# Fitting a nanobody to a DUF433 protein

A lone tryptophan sits in a loop of the DUF433 domain-containing protein from *Uabimicrobium amorphum*, beside helices dotted with tyrosines and charged residues. That surface was the site for a series of nanobody variants. The structures here are computational predictions, and every outcome was calculated from their binding interfaces rather than measured.

Target: MLATEYPHLTTKNGAIIIENTRFKVIDIVECYLAYGWSPDEIHRQYPFLTKSQICSAMAYYHDNEQKIHEQILADTEEIERRRKNSKQITRTELLARMKK

Starting nanobody: QVQLVESGGGSVQAGGSLRLSCAASGSTFSINGMGWFRQAPGKEREGVAALNLLNGSTYYADSVKGRFTVSLDNAKNTVYLQMNSLKPEDTALYYCAAYRRVHPDPIDFGDAAYWGQGTQVTVSA

The predicted pose of the binder on its target:
Amino acid sequence: MLATEYPHLTTKNGAIIIENTRFKVIDIVECYLAYGWSPDEIHRQYPFLTKSQICSAMAYYHDNEQKIHEQILADTEEIERRRKNSKQITRTELLARMKK
Amino acid sequence: QVQLVESGGGSVQAGGSLRLSCAASGSTFSINGMGWFRQAPGKEREGVAALNLLNGSTYYADSVKGRFTVSLDNAKNTVYLQMNSLKPEDTALYYCAAYRRVHPDPIDFGDAAYWGQGTQVTVSA
């Protein structure tokens, strides 16, 4: 087995990121969950990312869905305590998008 | 935790200019965008300008487009709002905000995670 199963990914500041970028795997996942963006759409929005990098992040996500969802939930709960705007996507709406 | 501190507000006559600063500190790796919002007395808070930290894209409300410019000093984790050709209608409390979510329109208020305490801008006729 290779030292990494997900090409283009590494660890930085306790997060899994796309190597040599600011992008965390969770950033890619949230594009998919919140907006339904395909790898092609994510690539169009961020042309400096290759589809190989994006797909590697998505592969990691699908292999670790529960762990990633738990992290998103924790982050979302912190945000909800500070919510001041009715247009914000709510915790309930985000959770619904994460269910299959 | 991310803390945001605005500065640069003040009073100016119509047609004048001001430059607002927003310095971010703390766990800034967790944020992917920064923006400026404003709220006039008795009105709803509205988005003014935003910067996507992941790709450098900028976004502006129609009411300020061509007059306001948002920029980033990455080394200082500081976002600026250059406000030119100011009008009395620009009078408001201006807030810096930080976003965690990646989106092509970061002015979407639904994703702002952190807010500054605001800096007053007053434009007299």

Numbering runs sequentially along each chain, without an antibody scheme. Edited positions belong to the nanobody, and the residues they touch belong to the target. Each variant was built on the best design so far and compared with it.

## CDR3 and the target's helices

The first variant was T28N+R100T+Y114F. T28 grazed the target's R22, R100 formed a salt bridge with D75 and lay against I79, and Y114 rested on R82. The modelled interface deteriorated. No reliable pose emerged, leaving the cause unclear.

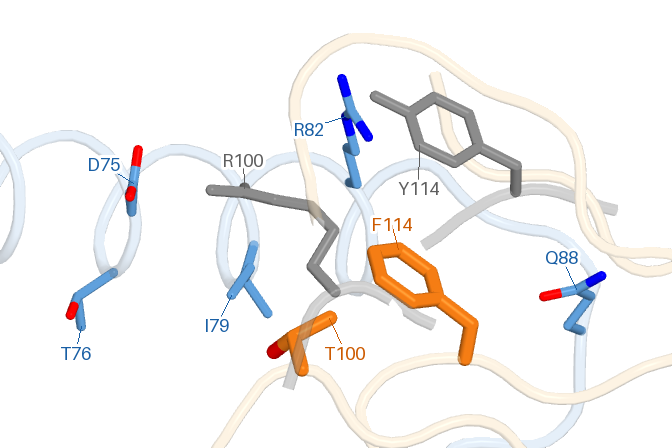
R100T and Y114F near the target's D75, I79 and R82, with old side chains gray, new ones orange and target residues blue. These views use one predicted model apiece and draw its polar contacts as dashes; only those that persist from model to model count as bonds in the text.

In H103F+P106K+D111N, only H103 had a steady partner beforehand, Y35. This combination was predicted to boost binding and became the best design so far. In a shifted pose, F103 spread across E30, C31, A34 and Y35, K106 brushed Y35, and N111 hydrogen-bonded to R83. A nonpolar ring plausibly suited that largely hydrophobic patch, though any of the edits could have contributed.

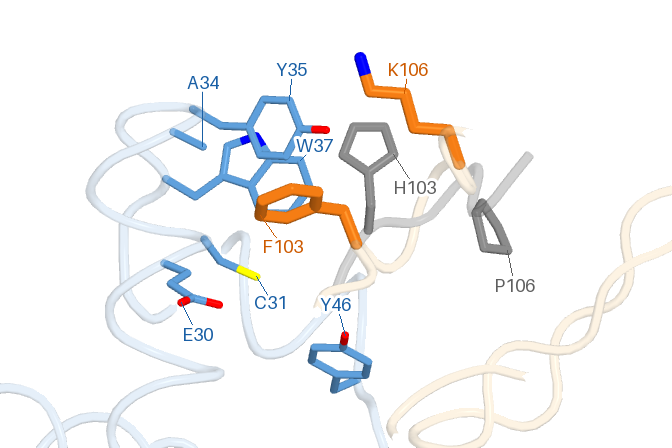
H103F and P106K beside the target's E30, C31, A34 and Y35.

G33A+F103H+G110D restored the histidine on that patch and replaced two glycines: G33 had no lasting contact, and G110 bonded to R83 through its backbone. Predicted binding diminished. The pose moved, and H103 touched only Y35 and W37, the lone tryptophan. With A33 still unengaged and D110 keeping the backbone bond, reduced coverage at 103 was the likeliest cause.

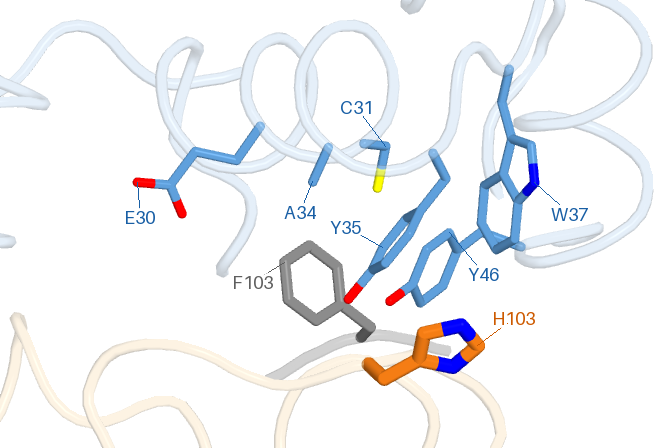
F103H with the target's E30, C31, A34, Y35 and W37.

## Nonpolar contacts across the loops

L54V+A112F+A113S changed CDR2's L54, nestled against R22, F23, D27 and Y46, and two CDR3 alanines that skimmed R83 and R82. The modelled interface deteriorated sharply, and the nanobody could not be placed with confidence. Valine may have been too short, or the added phenylalanine too bulky.

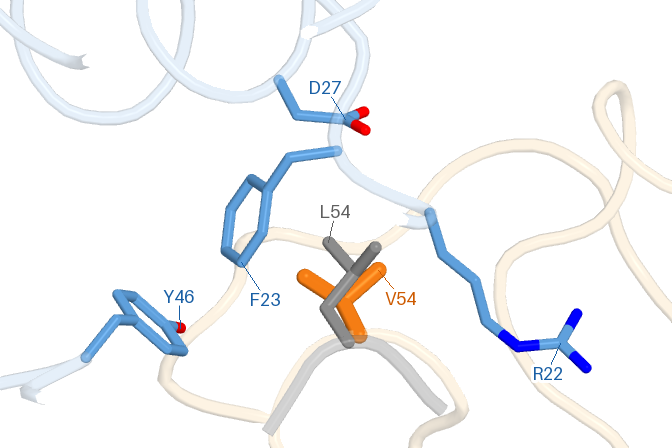
L54V beside the target's R22, F23, D27 and Y46.

Next came F29V+P104L+D105Y. CDR1's F29 lay against K12, N13, I17 and K24, P104 sat among C31, W37, Q45 and Y46, and D105 hydrogen-bonded to Y35. The edits were predicted to diminish binding greatly. With no dependable pose and several contacts altered together, no single edit could be blamed.

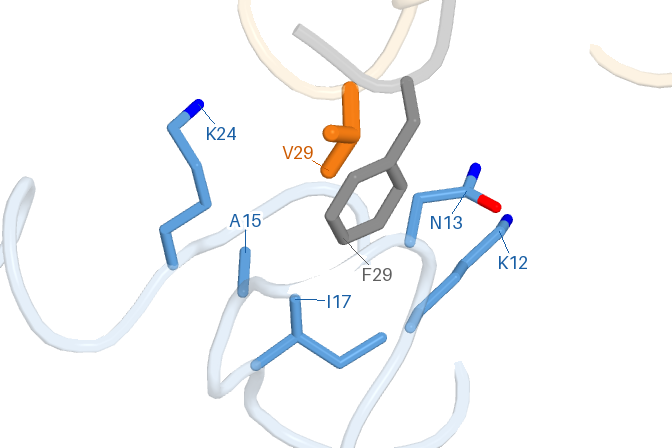
F29V near the target's K12, N13, I17 and K24.

V102Y+P104M replaced the same proline and a valine that only brushed Y46. The modelled interface deteriorated badly, without a trustworthy pose. Proline restricts the backbone and often sits well against aromatic rings, so losing it may have unsettled CDR3. Crowding by the new tyrosine was also possible.

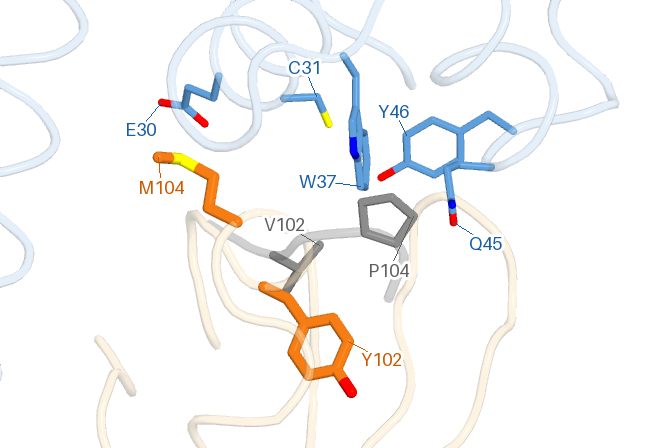
P104M and V102Y laid onto the earlier design's pose, near the target's C31, W37, Q45 and Y46.

F29L alone exchanged the ring lying on K12, N13, I17 and K24. Predicted binding was essentially unchanged, and F29 stayed. Leucine gave up the packing but kept a backbone hydrogen bond to K24, suggesting that the ring's contacts, though extensive, added little.

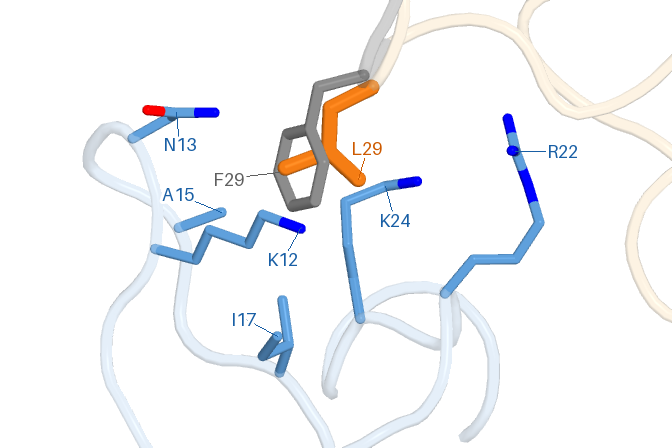
F29L with the target's K12, N13, I17 and K24.

F103E swapped the ring covering E30, C31, A34 and Y35 for glutamate. This single edit was predicted to diminish binding severely, and no convincing pose remained. A carboxylate would probably be costly to bury there, especially beside the negatively charged E30.

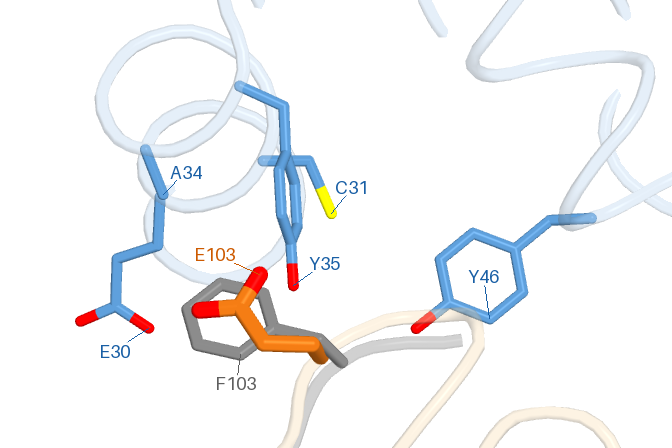
F103E laid onto the earlier design's pose, by the target's E30, C31, A34 and Y35.

## The arginine pair and the Y46 loop

A113D changed an alanine that just reached R82. The modelled interface improved, making this the best design so far. D113 formed a salt bridge with R83, packed against I79 and bonded to R82 through its backbone. The nanobody's framework residue R45 also gained hydrogen bonds to the target's S86 and Q88. A longer side chain apparently engaged this helix better, with a charge that suited the arginines.

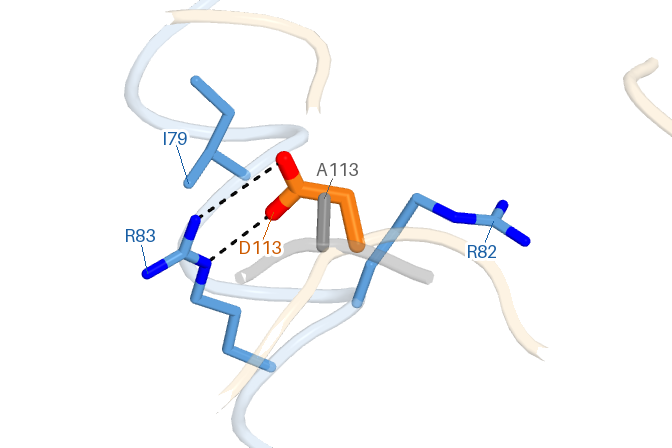
A113D beside the target's I79, R82 and R83.

In CDR2, N55T replaced an asparagine resting on Y46 and F48. Predicted binding diminished. Threonine kept both partners, so local contacts did not explain the result, although hydrogen bonds elsewhere to Y35, S86 and Q88 disappeared.

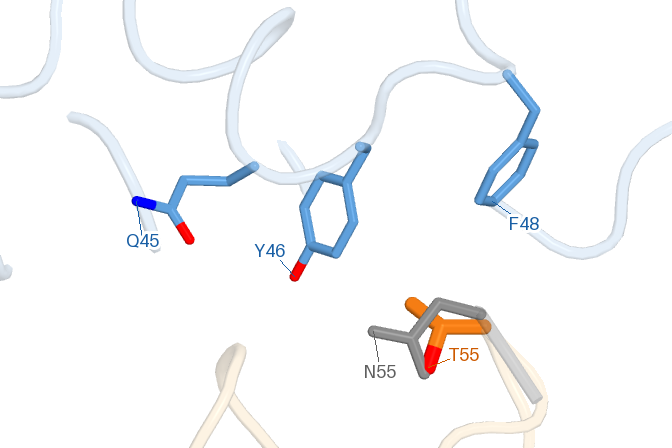
N55T near the target's Y46 and F48.

D113L removed the aspartate that touched I79 and R82 and paired with R83. The modelled interface held about level, and D113 was retained. Leucine lay along E78, I79 and R82, so packing apparently could stand in for the salt bridge.

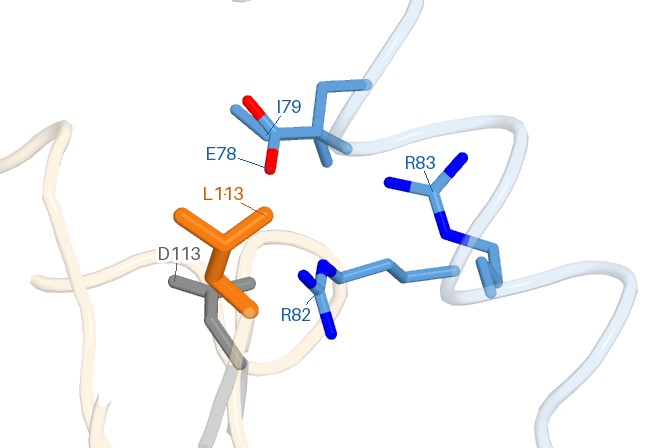
D113L with the target's E78, I79, R82 and R83.

T28E+N55W+N111L touched all three loops. T28 grazed R22, N55 lay on Y46 and F48, and N111 packed against R83 while hydrogen-bonding to its backbone and to S86. The modelled interface deteriorated markedly. In a shifted pose, E28 gained a hydrogen bond to N13, but W55 lost F48, L111 lost S86, and the nanobody's D108 lost its salt bridge to R83. Disrupted polar contacts around R83 may have contributed.

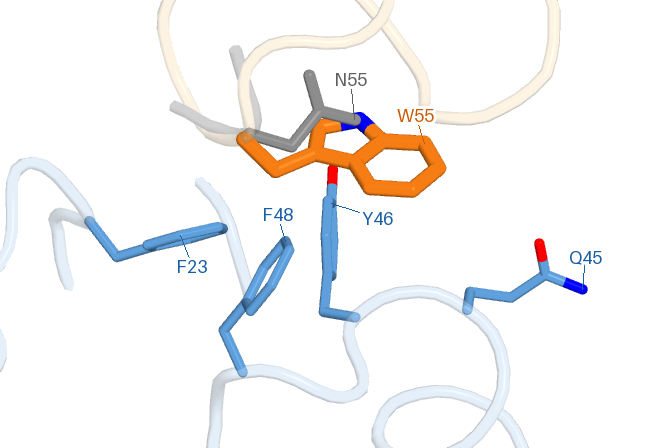
N55W beside the target's F23, Y46 and F48.

In I31L+S57R+D105G, I31 had a backbone bond to R22, S57 had no steady partner, and D105 hydrogen-bonded to Y35. The set was predicted to diminish binding. L31 kept its bond and R57 found no partner, while G105 let go of Y35 and D108 again parted from R83. Glycine may have made CDR3 too flexible.

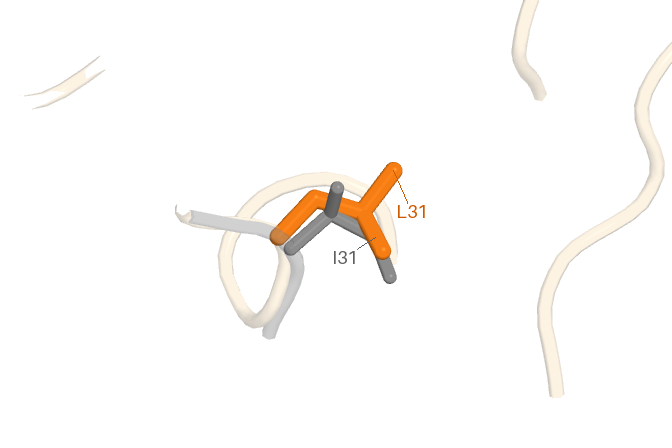
I31L, with no target residue close enough to be drawn.

## The Y35 patch and R83

L54I+F103H+N111D altered the leucine against R22, F23, D27 and Y46, the ring on the Y35 patch, and the asparagine bonded to R83 and S86. Predicted binding diminished steeply, with no credible pose. Reverting 103 and 111 probably undid earlier gains, and isoleucine's different branching may have added to the loss.

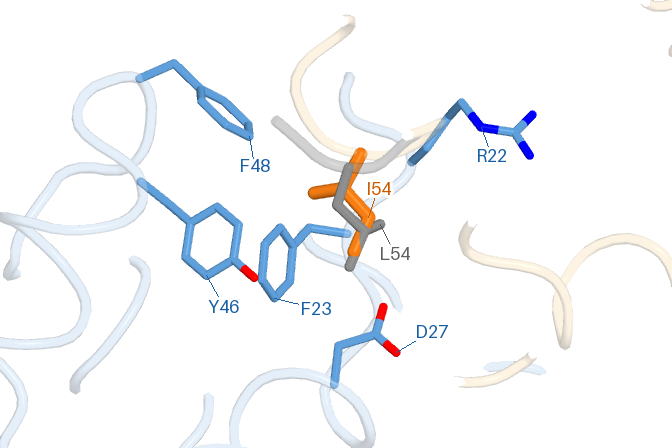
L54I near the target's R22, F23, D27 and Y46.

F103L+D105G+N111D changed the same ring and asparagine, plus the aspartate bonded to Y35. The modelled interface deteriorated substantially. The pose shifted: L103 reached only E30 and Y35, G105 had no steady contact, and D111 stayed on R83 but lost S86. Leucine may have been too small for the patch, though its effect was not isolated.

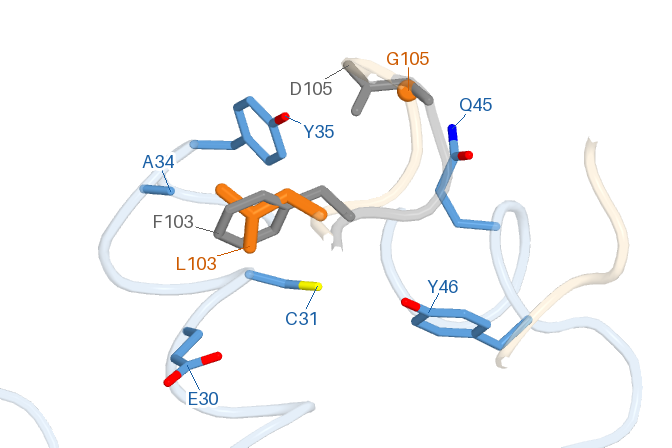
F103L and D105G by the target's E30, C31, A34 and Y35.

F103Y+N111D added a hydroxyl to the ring over E30, C31, A34 and Y35, and a charge to the residue bonded to R83 and S86. A large drop in binding was predicted. As the pose moved, Y103 left E30 and C31 and touched Q88, while D111 packed on R83 without hydrogen bonds. The hydroxyl may not have fitted, but N111D, shared with the previous two variants, was also a suspect.

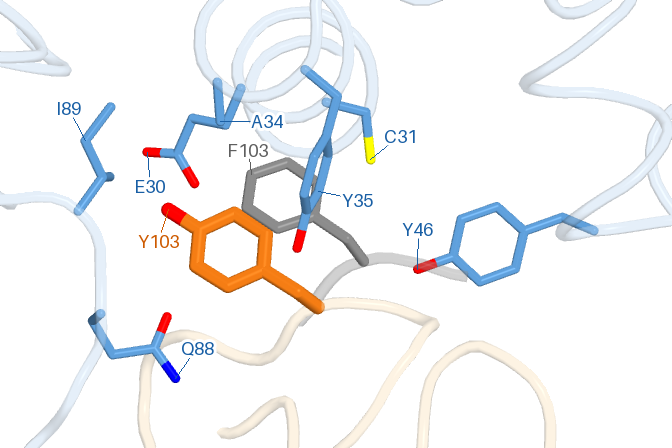
F103Y with the target's E30, C31, A34, Y35 and Q88.

## I79 and the CDR2 contacts

N55D+R100L changed the asparagine on Y46 and F48, and the arginine that paired with D75 and lay against I79. The modelled interface improved, and both edits entered the best design so far. D55 kept Y46 and L100 kept I79, while the nanobody's N52 and Y114 gained hydrogen bonds to the target's Y46 and R82, respectively. Leucine against isoleucine is a natural hydrophobic match, although neither edit was tried alone. The D75 salt bridge and the framework bonds to S86 and Q88 vanished, so they appeared dispensable.

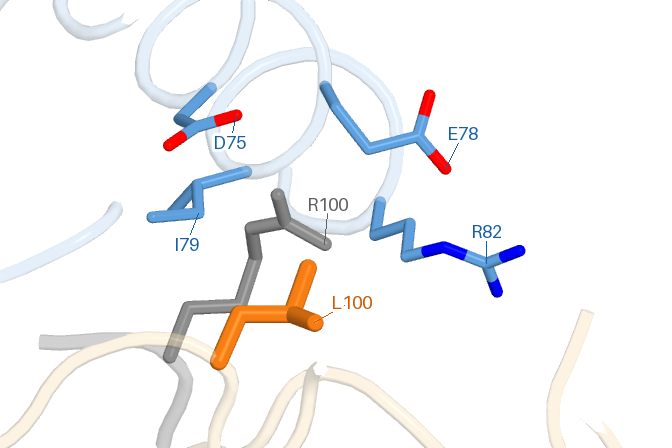
R100L beside the target's D75, E78, I79 and R82.

L54Y enlarged the leucine that now rested on R22, F23 and D27. It was predicted to diminish binding strongly. Tyrosine kept those partners and hydrogen-bonded to D27, but the nanobody's N32 lost its own bond to D27, and N52 lost Y46. The larger ring probably disturbed the neighboring polar contacts.

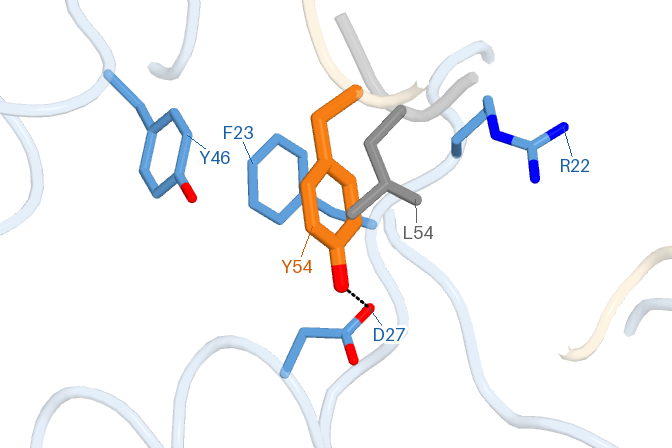
L54Y near the target's R22, F23, D27 and Y46.

## The whole interface

The best design overall carried N55D+R100L+H103F+P106K+D111N+A113D. Its modelled interface was confidently predicted and greatly improved over the start.

Final nanobody: QVQLVESGGGSVQAGGSLRLSCAASGSTFSINGMGWFRQAPGKEREGVAALNLLDGSTYYADSVKGRFTVSLDNAKNTVYLQMNSLKPEDTALYYCAAYLRVFPDKIDFGNADYWGQGTQVTVSA

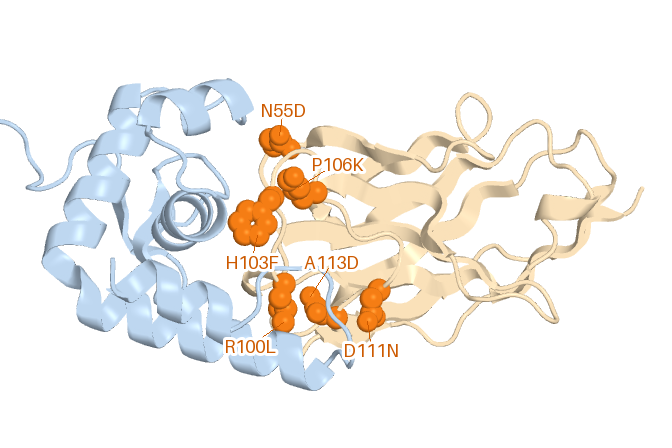
The final complex, with the target pale blue, the nanobody pale orange and side chains that differ from the start as orange spheres.

Against this target, the predictions favor phenylalanine at nanobody position 103, over the target's E30, C31, A34 and Y35, and leucine at 54, against R22, F23 and D27. Glutamate at 103 and tyrosine at 54 were each very costly alone, and every other replacement of those two residues came in a variant that fared worse.

Along the target's I79, R82 and R83, the predictions favor aspartate or leucine over alanine at 113. With less certainty, because these positions changed only alongside others, they favor leucine at 100, asparagine at 111, proline at 104 against W37 and Y46, and aspartate at 105. Near Y46, they disfavor threonine at 55, where aspartate did well together with R100L. Position 29 accepts phenylalanine or leucine, with its backbone bonded to K24. Throughout, they favor side chains that fit without displacing their neighbors' hydrogen bonds.